# Fitting an antibody to a charged enzyme surface

How can an antibody grip a surface where acidic and polar side chains, which are comfortable in water, surround only a few hydrophobic ones? That is the problem posed by this patch of helices and loops on bis(5'-nucleosyl)-tetraphosphatase [asymmetrical]. All structures and outcomes here are computed, with no experimental confirmation.

Target sequence: MAVRACGLIVFRLLANCVPPKDNIEYLLLQTSYGKHHWTPPKGHVDPGEDDLTTALRETQEEAGLTAEHLRVIDGFVQQLRYEVQGKPKEVLYWLAELRDPETELTLSDEHQDYRWARLEDACSLAQYKDMQDTLRAAHQYLETWKHKQ

Starting antibody Fv: VH: EVQLQESGPSLVKPSQTLSLTCSVTGDSVSSGLWSWIRKFPGNKLEYMGYINSRGGTYYHPSLKSRISITRDTSKNQYYLQLNSVTTEDTATYYCARLSKGYWGQGTSVTVSS VL: DIVLTQSPATLSVTPGDSVSLSCRASQSILKFLHWYQQKSHESPRLLIKYASTLESGIPSRFSGSGSGTDFTLSINSVETEDFGMYFCQQAFSATYTFGGGTKLEIK

This is the structural model for those sequences.
């Protein structure tokens, strides 16, 4: 039973947005199994693998985005802890920018759809409060980070 | 058990099109990334490109003008076409699902008059 | 393209020796480096993924280390079945590249 997963909140910055300040979109993937949940790319940590490598590997496997496509944002890691069928589960999320916002994704068979969504739509798709809180924390972090660029 | 098997001609004349087939059992070509790689005489490996779960392709820039990778999901096969071959295209060609470490046994292709 | 330089080109050893094979990348590839073994007349066999994660079914005498630009494949106590070619491959960029290989041969 795998109790530890790592994921990557992938965002892109849009040019020519209306309104201009609302230019951040987040990547959510819809599972092809179960209840077809929407989450950022994530997956279980392989034996001997560190957490950030896991997040990047799963993002490549699930969305076709290589480490070269991405810029990991320093200083952000969010931990989610909850139970699935009575067993504790932990997910750690890092934050990364898609360098070219027009990069096309390649989904694995584990996902049937994907969306780029602004914060409120991303939260609506994610549905779960923990994930919504995580997305909002990422967004707040990015507003500060974006101005220091 | 996942198996990949290359098939196609072992001899192709210069300027012609090399066409190879990868037959897959135990996994579906409609999910994941499916690659072609070749090994030249002298043991140099070159990644050629892939086809993805949606039929989209990526090609090595040096081959982009003459390579085509396609698939037939009903036959669970994917294909390589390499146009305008020269003797420099002589190699062993492999199909592979790299993320899972699955490789075919390879097929030797000689380009010669 | 990201160039991977493997050294030495050939490594001659006696069974029972421990060895290290080097792979150096022309730019940082983080830990996105895989190691393959290819014996005569066989297809490549994945040994190590993401610099240090041992692939299922691979003997524990194989290990990998490194990050950034410098990577090492180690074989503790070489066995006769280990002789052959070893390649590194980067998965940092979609234009995957392979090293030129190291031939591990019996002394």
């Amino acid at each position: 039973m795998a109790v530890r997963a790592c994921g990557l909140i992938v965002f892109r910055l849009l040019a020519n947005c209306v309104p201009p300040k609302d230019n951040i979109e987040y990547l959510l993937l819809q599972t092809s199994y179960g209840k077809h949940h929407w989450t950022p790319p994530k997956g279980h940590v392989d034996p001997g693998e560190d957490d950030l490598t896991t997040a990047l590997r799963e993002t490549q496997e699930e969305a076709g985005l290589t480490a070269e496509h991405l810029r990991v944002i320093d200083g952000f890691v969010q931990q989610l802890r909850y139970e699935v069928q009575g067993k504790p589960k932990e997910v750690l999320y890092w934050l990364a920018e898609l360098r070219d916002p027009e990069t096309e994704l390649t989904l694995s068979d584990e996902h049937q759809d994907y969306r780029w969504a602004r914060l409120e739509d991303a939260c609506s798709l994610a549905q779960y409060k923990d994930m919504q809180d995580t997305l909002r924390a990422a967004h707040q972090y990015l507003e500060t980070w974006k101005h220091k660029q | 058990e996942v198996q990949l098997q290359e098939s196609g001609p072992s001899l192709v004349k210069p300027s012609q099109t090399l066409s190879l087939t990868c037959s897959v059992t135990g996994d579906s070509v409609s999910s994941g990334l499916w690659s072609w790689i070749r090994k030249f005489p002298g043991n140099k490996l070159e990644y050629m490109g892939y086809i993805n779960s949606r039929g989209g392709t990526y090609y090595h820039p040096s081959l982009k003008s003459r390579i085509s990778i396609t698939r037939d999901t009903s036959k669970n096969q994917y294909y390589l076409q390499l146009n305008s071959v020269t003797t420099e295209d002589t190699a062993t060609y492999y199909c592979a699902r790299l993320s899972k470490g699955y490789w075919g046994q390879g097929t030797s292709v000689t380009v010669s008059s | 393209d990201i160039v991977l330089t493997q050294s030495p080109a050939t490594l001659s050893v006696t069974p029972g020796d421990s060895v290290s094979l080097s792979c150096r990348a022309s730019q940082s590839i983080l830990k996105f480096l895989h190691w393959y073994q290819q014996k005569s007349h066989e297809s490549p066999r994945l040994l190590i993924k993401y610099a240090s994660t041992l692939e299922s079914g691979i003997p524990s005498r194989f290990s990998g280390s490194g990050s950034g630009t410098d990577f090492t494949l180690s074989i503790n106590s070489v066995e006769t079945e280990d002789f052959g070619m070893y390649f590194c491959q980067q998965a940092f960029s979609a234009t995957y590249t392979f090293g030129g290989g190291t031939k591990l041969e019996i002394k």

H: and L: mark the antibody's heavy and light chains, and target residues carry no prefix. Numbering is sequential along each chain. Every variant is made from, and compared with, the parent sequence, meaning the best design so far.

## The light-chain loops and CDR-H2

Would swapping the starting sequence for the L:K31→L variant improve our design? No, it is predicted to be a large setback. This CDR-L1 lysine forms a salt bridge with D50, and with leucine the antibody cannot be placed reliably. Losing a positive charge beside an acidic surface may contribute.

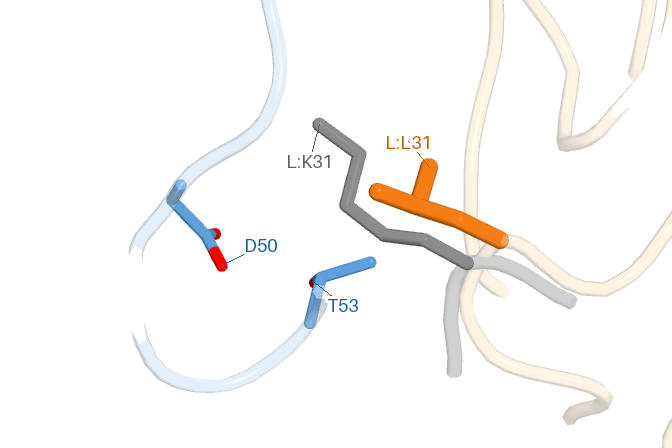
L:K31→L near D50 and T53, with the old side chain gray, the new one orange and target residues blue. The close-ups each come from a single predicted structure, whose polar contacts are dashed; the text counts only contacts that most of the models share.

What does L:F92→L do to the interaction? It loosens the predicted interaction greatly. In CDR-L3, L:F92 rests against A67 and E68 while its backbone hydrogen-bonds to T66 and E68. Leucine yields no dependable binding arrangement, suggesting that hydrophobicity alone cannot replace the ring.

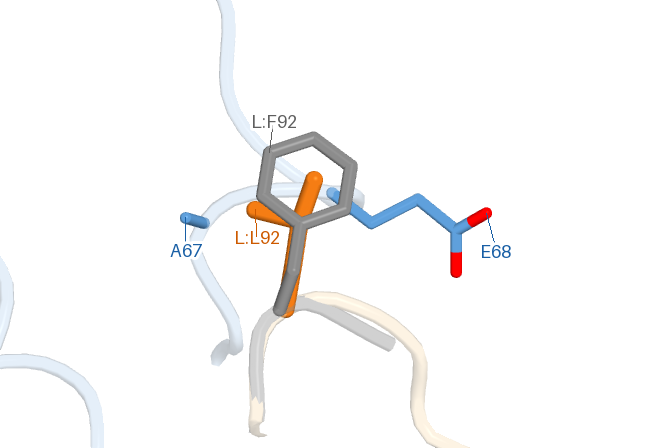
L:F92→L beside A67 and E68.

Does binding rise after H:Y50→H? Yes, predicted binding rises, and this variant becomes the parent sequence. The CDR-H2 tyrosine only grazes T106, and histidine makes no lasting contact. Elsewhere, L:S93 gains packing against E68, while H:S31 loses contact with D109 and H:L33 with T106. These shifts do not clearly explain the gain.

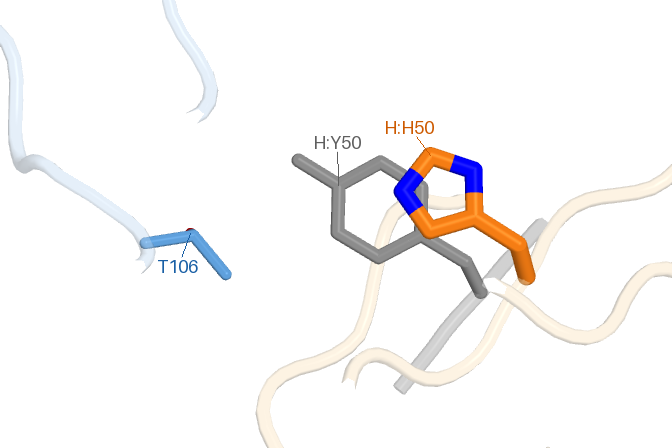
H:Y50→H near T106.

Is the L:S93→R variant a poorer binder than the parent sequence? Yes, it is modelled as far poorer. The CDR-L3 serine touches and hydrogen-bonds to E68. Arginine might seem a natural partner for glutamate, yet no convincing complex emerges, perhaps because it is too long for the space.

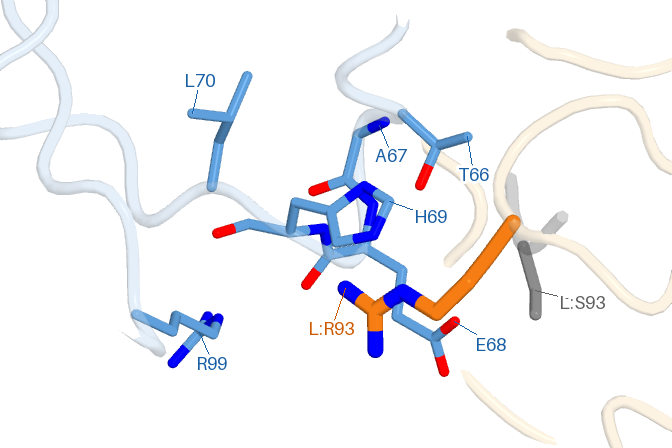
L:S93→R among T66, A67, E68 and H69.

If H:S99→D, L:K31→I, L:E55→M and L:F92→Y were made together, would binding suffer? Yes, predicted binding suffers badly. H:S99 and L:E55 have no stable target contacts, whereas L:K31 pairs with D50 and L:F92 lies against A67 and E68. The variant's placement is uncertain, and no single substitution can be blamed.

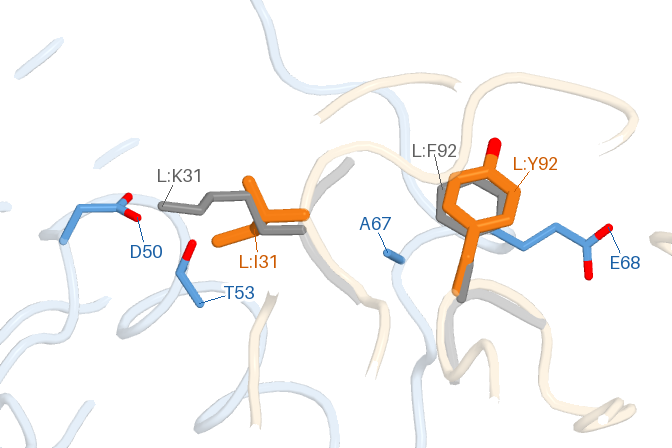
L:F92→Y and L:K31→I with D50, T53, A67 and E68.

## Aromatic residues facing the helices

Does L:F32→L do anything to binding at all? Yes, it weakens computed binding. The CDR-L1 phenylalanine spans L56 and A67, but leucine reaches only A67. The smaller side chain probably covers less of this hydrophobic patch.

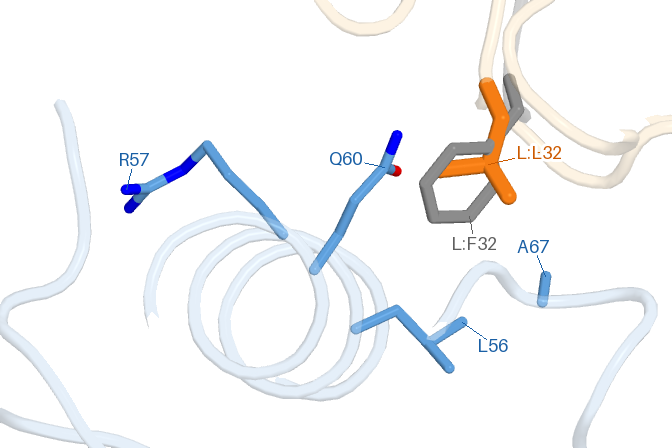
L:F32→L facing L56, R57, Q60 and A67.

Would trading the parent sequence for L:Y50→K be an improvement? No, the prediction is a major setback. The CDR-L2 tyrosine lies against T53 and R57, and the lysine variant has no trustworthy placement. A flat ring plausibly suits arginine better than another positive charge does.

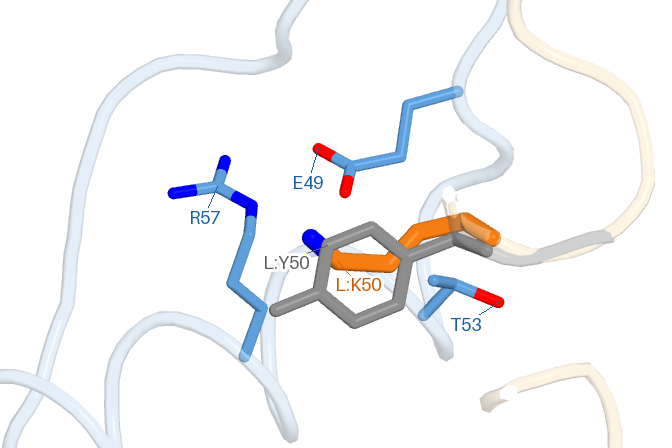
L:Y50→K near E49, T53 and R57.

What happens to the interaction with L:Y96→D? It is expected to loosen sharply. This CDR-L3 tyrosine hydrogen-bonds to Q60, and aspartate leaves the complex poorly defined. It may be too short to reach Q60, and it adds a charge that is costly to bury.

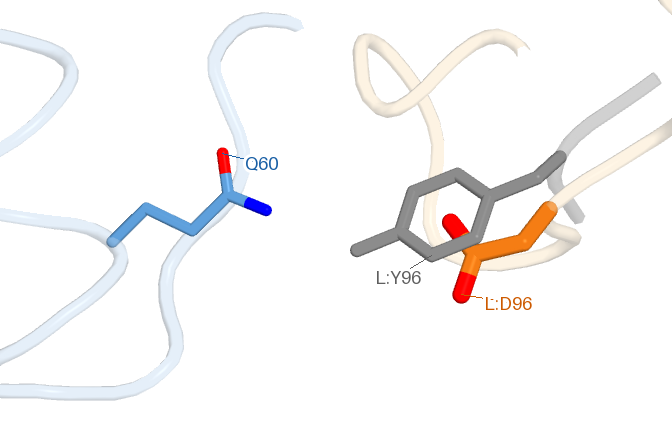
L:Y96→D beside Q60.

Does binding rise after L:F32→Y? No, predicted binding falls steeply. Phenylalanine contacts L56 and A67, while tyrosine gives no reliable complex despite adding only a hydroxyl. Together with the leucine result, this suggests a snug site suited to a plain, nonpolar ring.

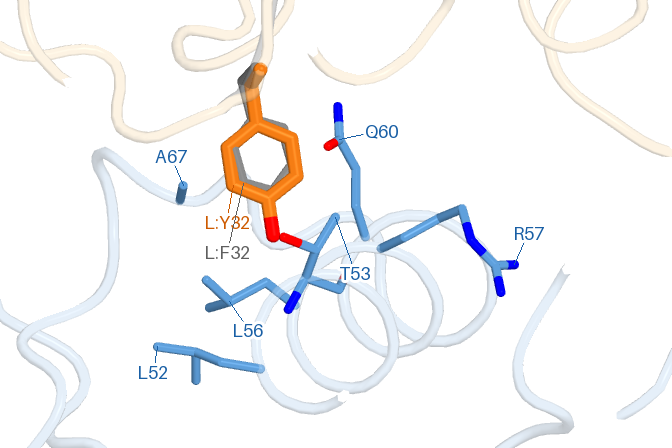
L:F32→Y among L56, R57, Q60 and A67.

## CDR-H2 and the loop around L107

Is the H:S53→D variant a poorer binder than the parent sequence? No, it is a better predicted binder and is carried forward. Aspartate keeps serine's hydrogen bond to the L107 backbone and adds packing against T106 and L107, while H:L33 regains T106. A closer fit to this loop may explain the gain. The salt bridge from L:K31 to D50 disappears, so that pairing seems dispensable here.

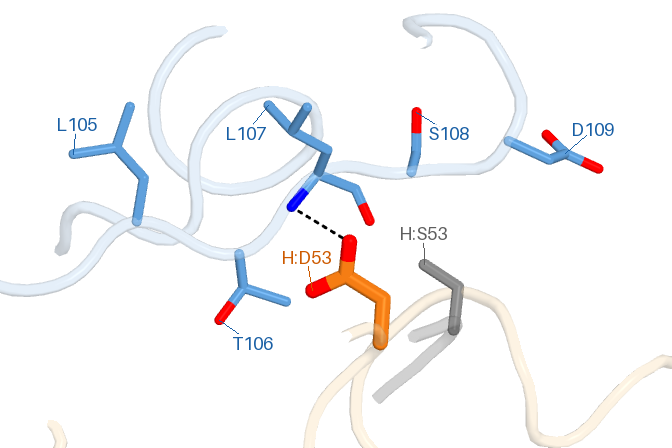
H:S53→D alongside T106, L107 and S108.

## Contacts across both chains

If L:Y50→K were made in this new parent sequence, would binding suffer? Yes, modelled binding again suffers severely. Tyrosine here leans on R57, and lysine once more leaves the antibody's position uncertain. The heavy-chain gain apparently does not compensate for replacing this ring.

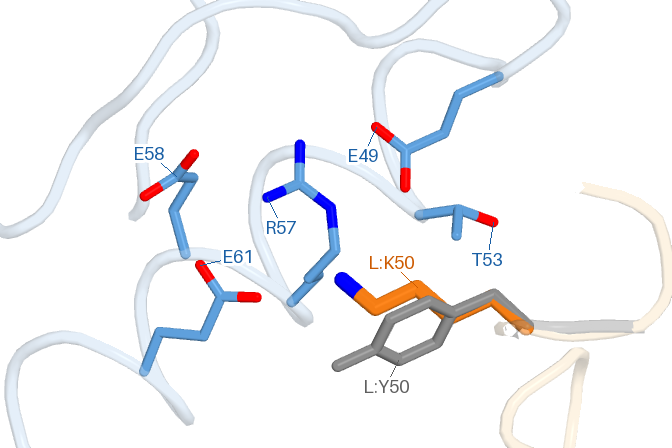
L:Y50→K with E49, T53, R57, E58 and E61.

Does combining H:D53→I, L:L30→Y, L:F92→T and L:S93→N affect binding at all? Yes, it greatly weakens predicted binding. L:L30 only brushes L56 and A67, but H:D53 holds T106 and L107, and both CDR-L3 residues engage E68. No credible arrangement emerges, and the four effects cannot be separated.

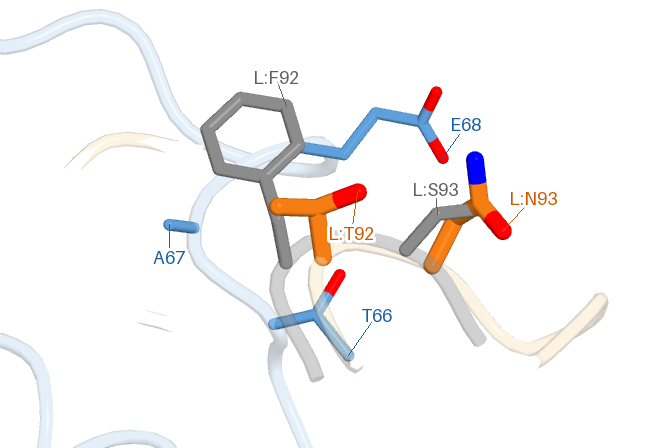
L:F92→T and L:S93→N beside T66, A67 and E68.

Would adopting H:R54→D, L:F32→I, L:A91→N and L:F92→L improve the design? No, it is a large computed setback. Beforehand, H:R54 skims L107, Q112 and Y114, the L:A91 backbone hydrogen-bonds to Q60, and both phenylalanines meet A67. Afterward, the complex is ill defined. L:F92→L is very damaging alone in the starting sequence and might suffice, though the others may contribute.

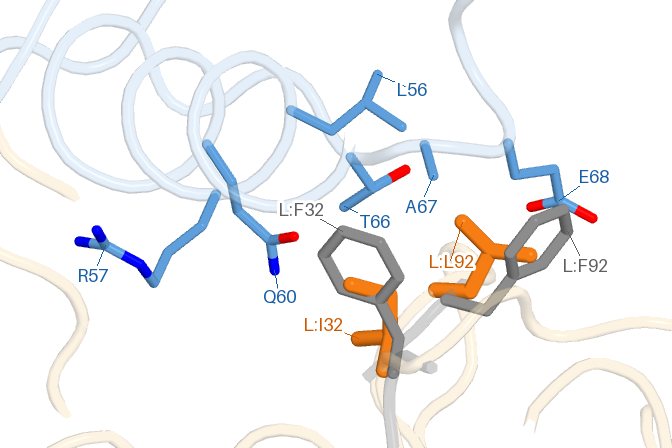
L:F32→I and L:F92→L with L56, R57, Q60, T66, A67 and E68.

What does L:F92→A do to the interaction? It loosens the modelled interaction drastically. Alanine keeps the backbone hydrogen bonds to T66 and E68 but loses the packing against A67 and E68. Because the backbone bonds survive, the loss points to the ring itself.

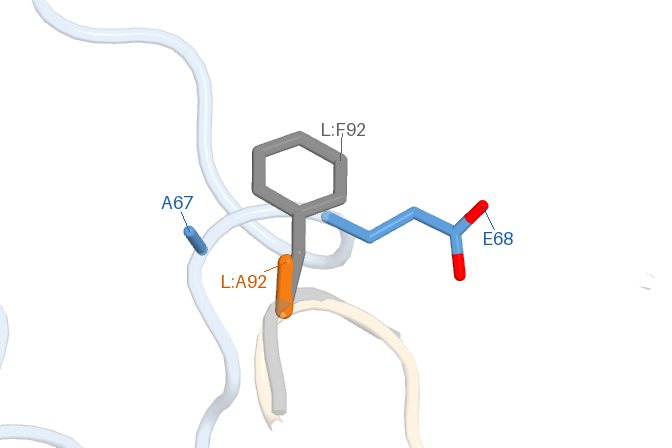
L:F92→A beside A67 and E68.

Does binding rise after H:V29→I, H:G32→N, H:Y58→H and L:E55→M? Yes, predicted binding rises, and all four enter the parent sequence. In CDR-H1, H:G32 makes only glancing contact with T106 and L107, whereas H:N32 forms a backbone-to-backbone hydrogen bond with L107 and sits against S108. H:S31 also gains contact with S108, and L:F32 with Q60. The other three substituted positions make no lasting contact before or after. Asparagine is thus a plausible contributor, but no variant isolates it.

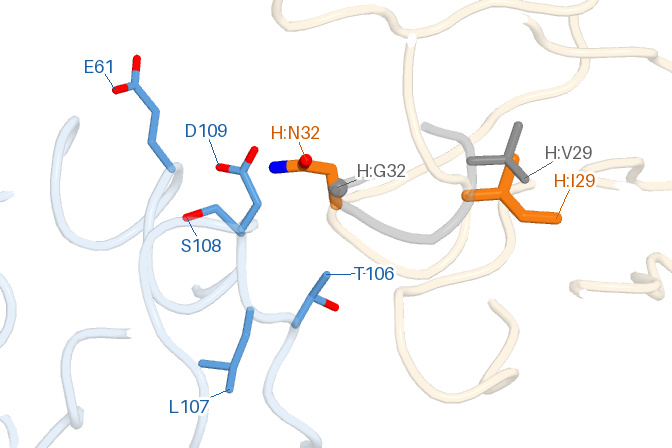
H:G32→N and H:V29→I with E61, T106, L107, S108 and D109.

Is the variant carrying H:L33→G, L:F32→Y, L:Y50→R and L:S93→Y a poorer binder? Yes, it is predicted to be much poorer. In the parent sequence, H:L33 touches T106, L:F32 covers L56, R57, Q60 and A67, L:Y50 meets R57, and L:S93 bonds to E68. The variant cannot be placed with confidence. L:F32→Y is a suspect from its earlier result, but its share is unknown.

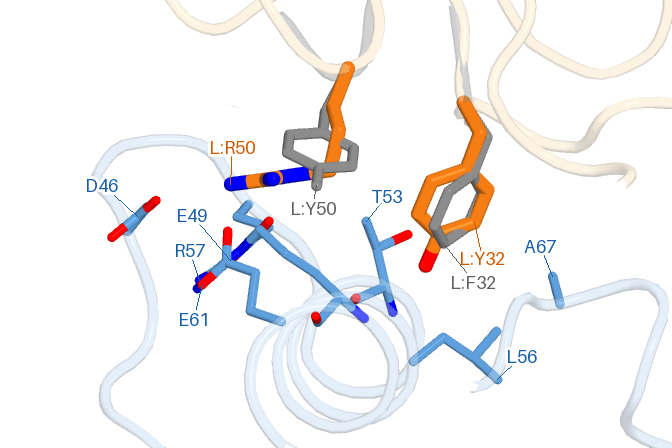
L:F32→Y and L:Y50→R near T53, L56, R57, E61 and A67.

## The whole interface

The best design carries H:V29→I, H:G32→N, H:Y50→H, H:S53→D, H:Y58→H and L:E55→M. It is predicted to bind far better than the start, with a confidently modelled interface.

Its sequence: VH: EVQLQESGPSLVKPSQTLSLTCSVTGDSISSNLWSWIRKFPGNKLEYMGHINDRGGTHYHPSLKSRISITRDTSKNQYYLQLNSVTTEDTATYYCARLSKGYWGQGTSVTVSS VL: DIVLTQSPATLSVTPGDSVSLSCRASQSILKFLHWYQQKSHESPRLLIKYASTLMSGIPSRFSGSGSGTDFTLSINSVETEDFGMYFCQQAFSATYTFGGGTKLEIK

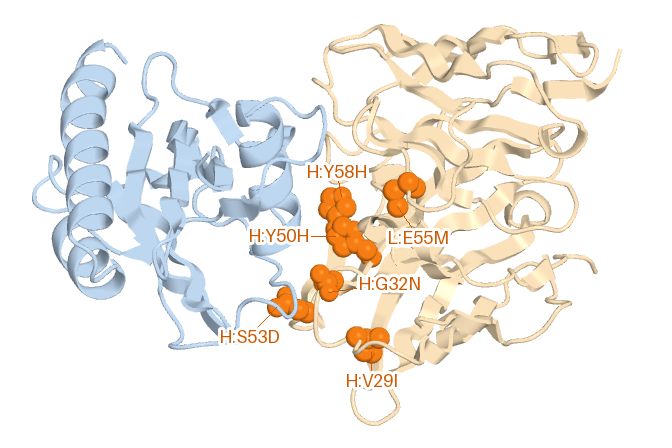
The final complex, with the target pale blue, the antibody pale orange and side chains that differ from the start as orange spheres.

On the light chain, the predictions favor aromatic rings against the helices: phenylalanine at L:F32 over L56 and A67, phenylalanine at L:F92 against A67 and E68, and tyrosine at L:Y50 against R57. They also favor a small hydrogen-bonding side chain at L:S93. L:K31 and L:Y96 are best retained, although neither shows a steady contact in the final model.

On the heavy chain, they favor compact polar residues along the loop from E104 to S108. H:N32 and H:D53 bond to the L107 backbone, and H:N52 to E104 and T106. In support, H:L33 touches T106 and H:R54 forms a salt bridge with E104.

The predictions argue against shrinking either phenylalanine, adding a hydroxyl to L:F32, or putting charged residues in place of L:Y50, L:S93 or L:Y96. Even on this acidic surface, fit appears to count for more than added positive charge.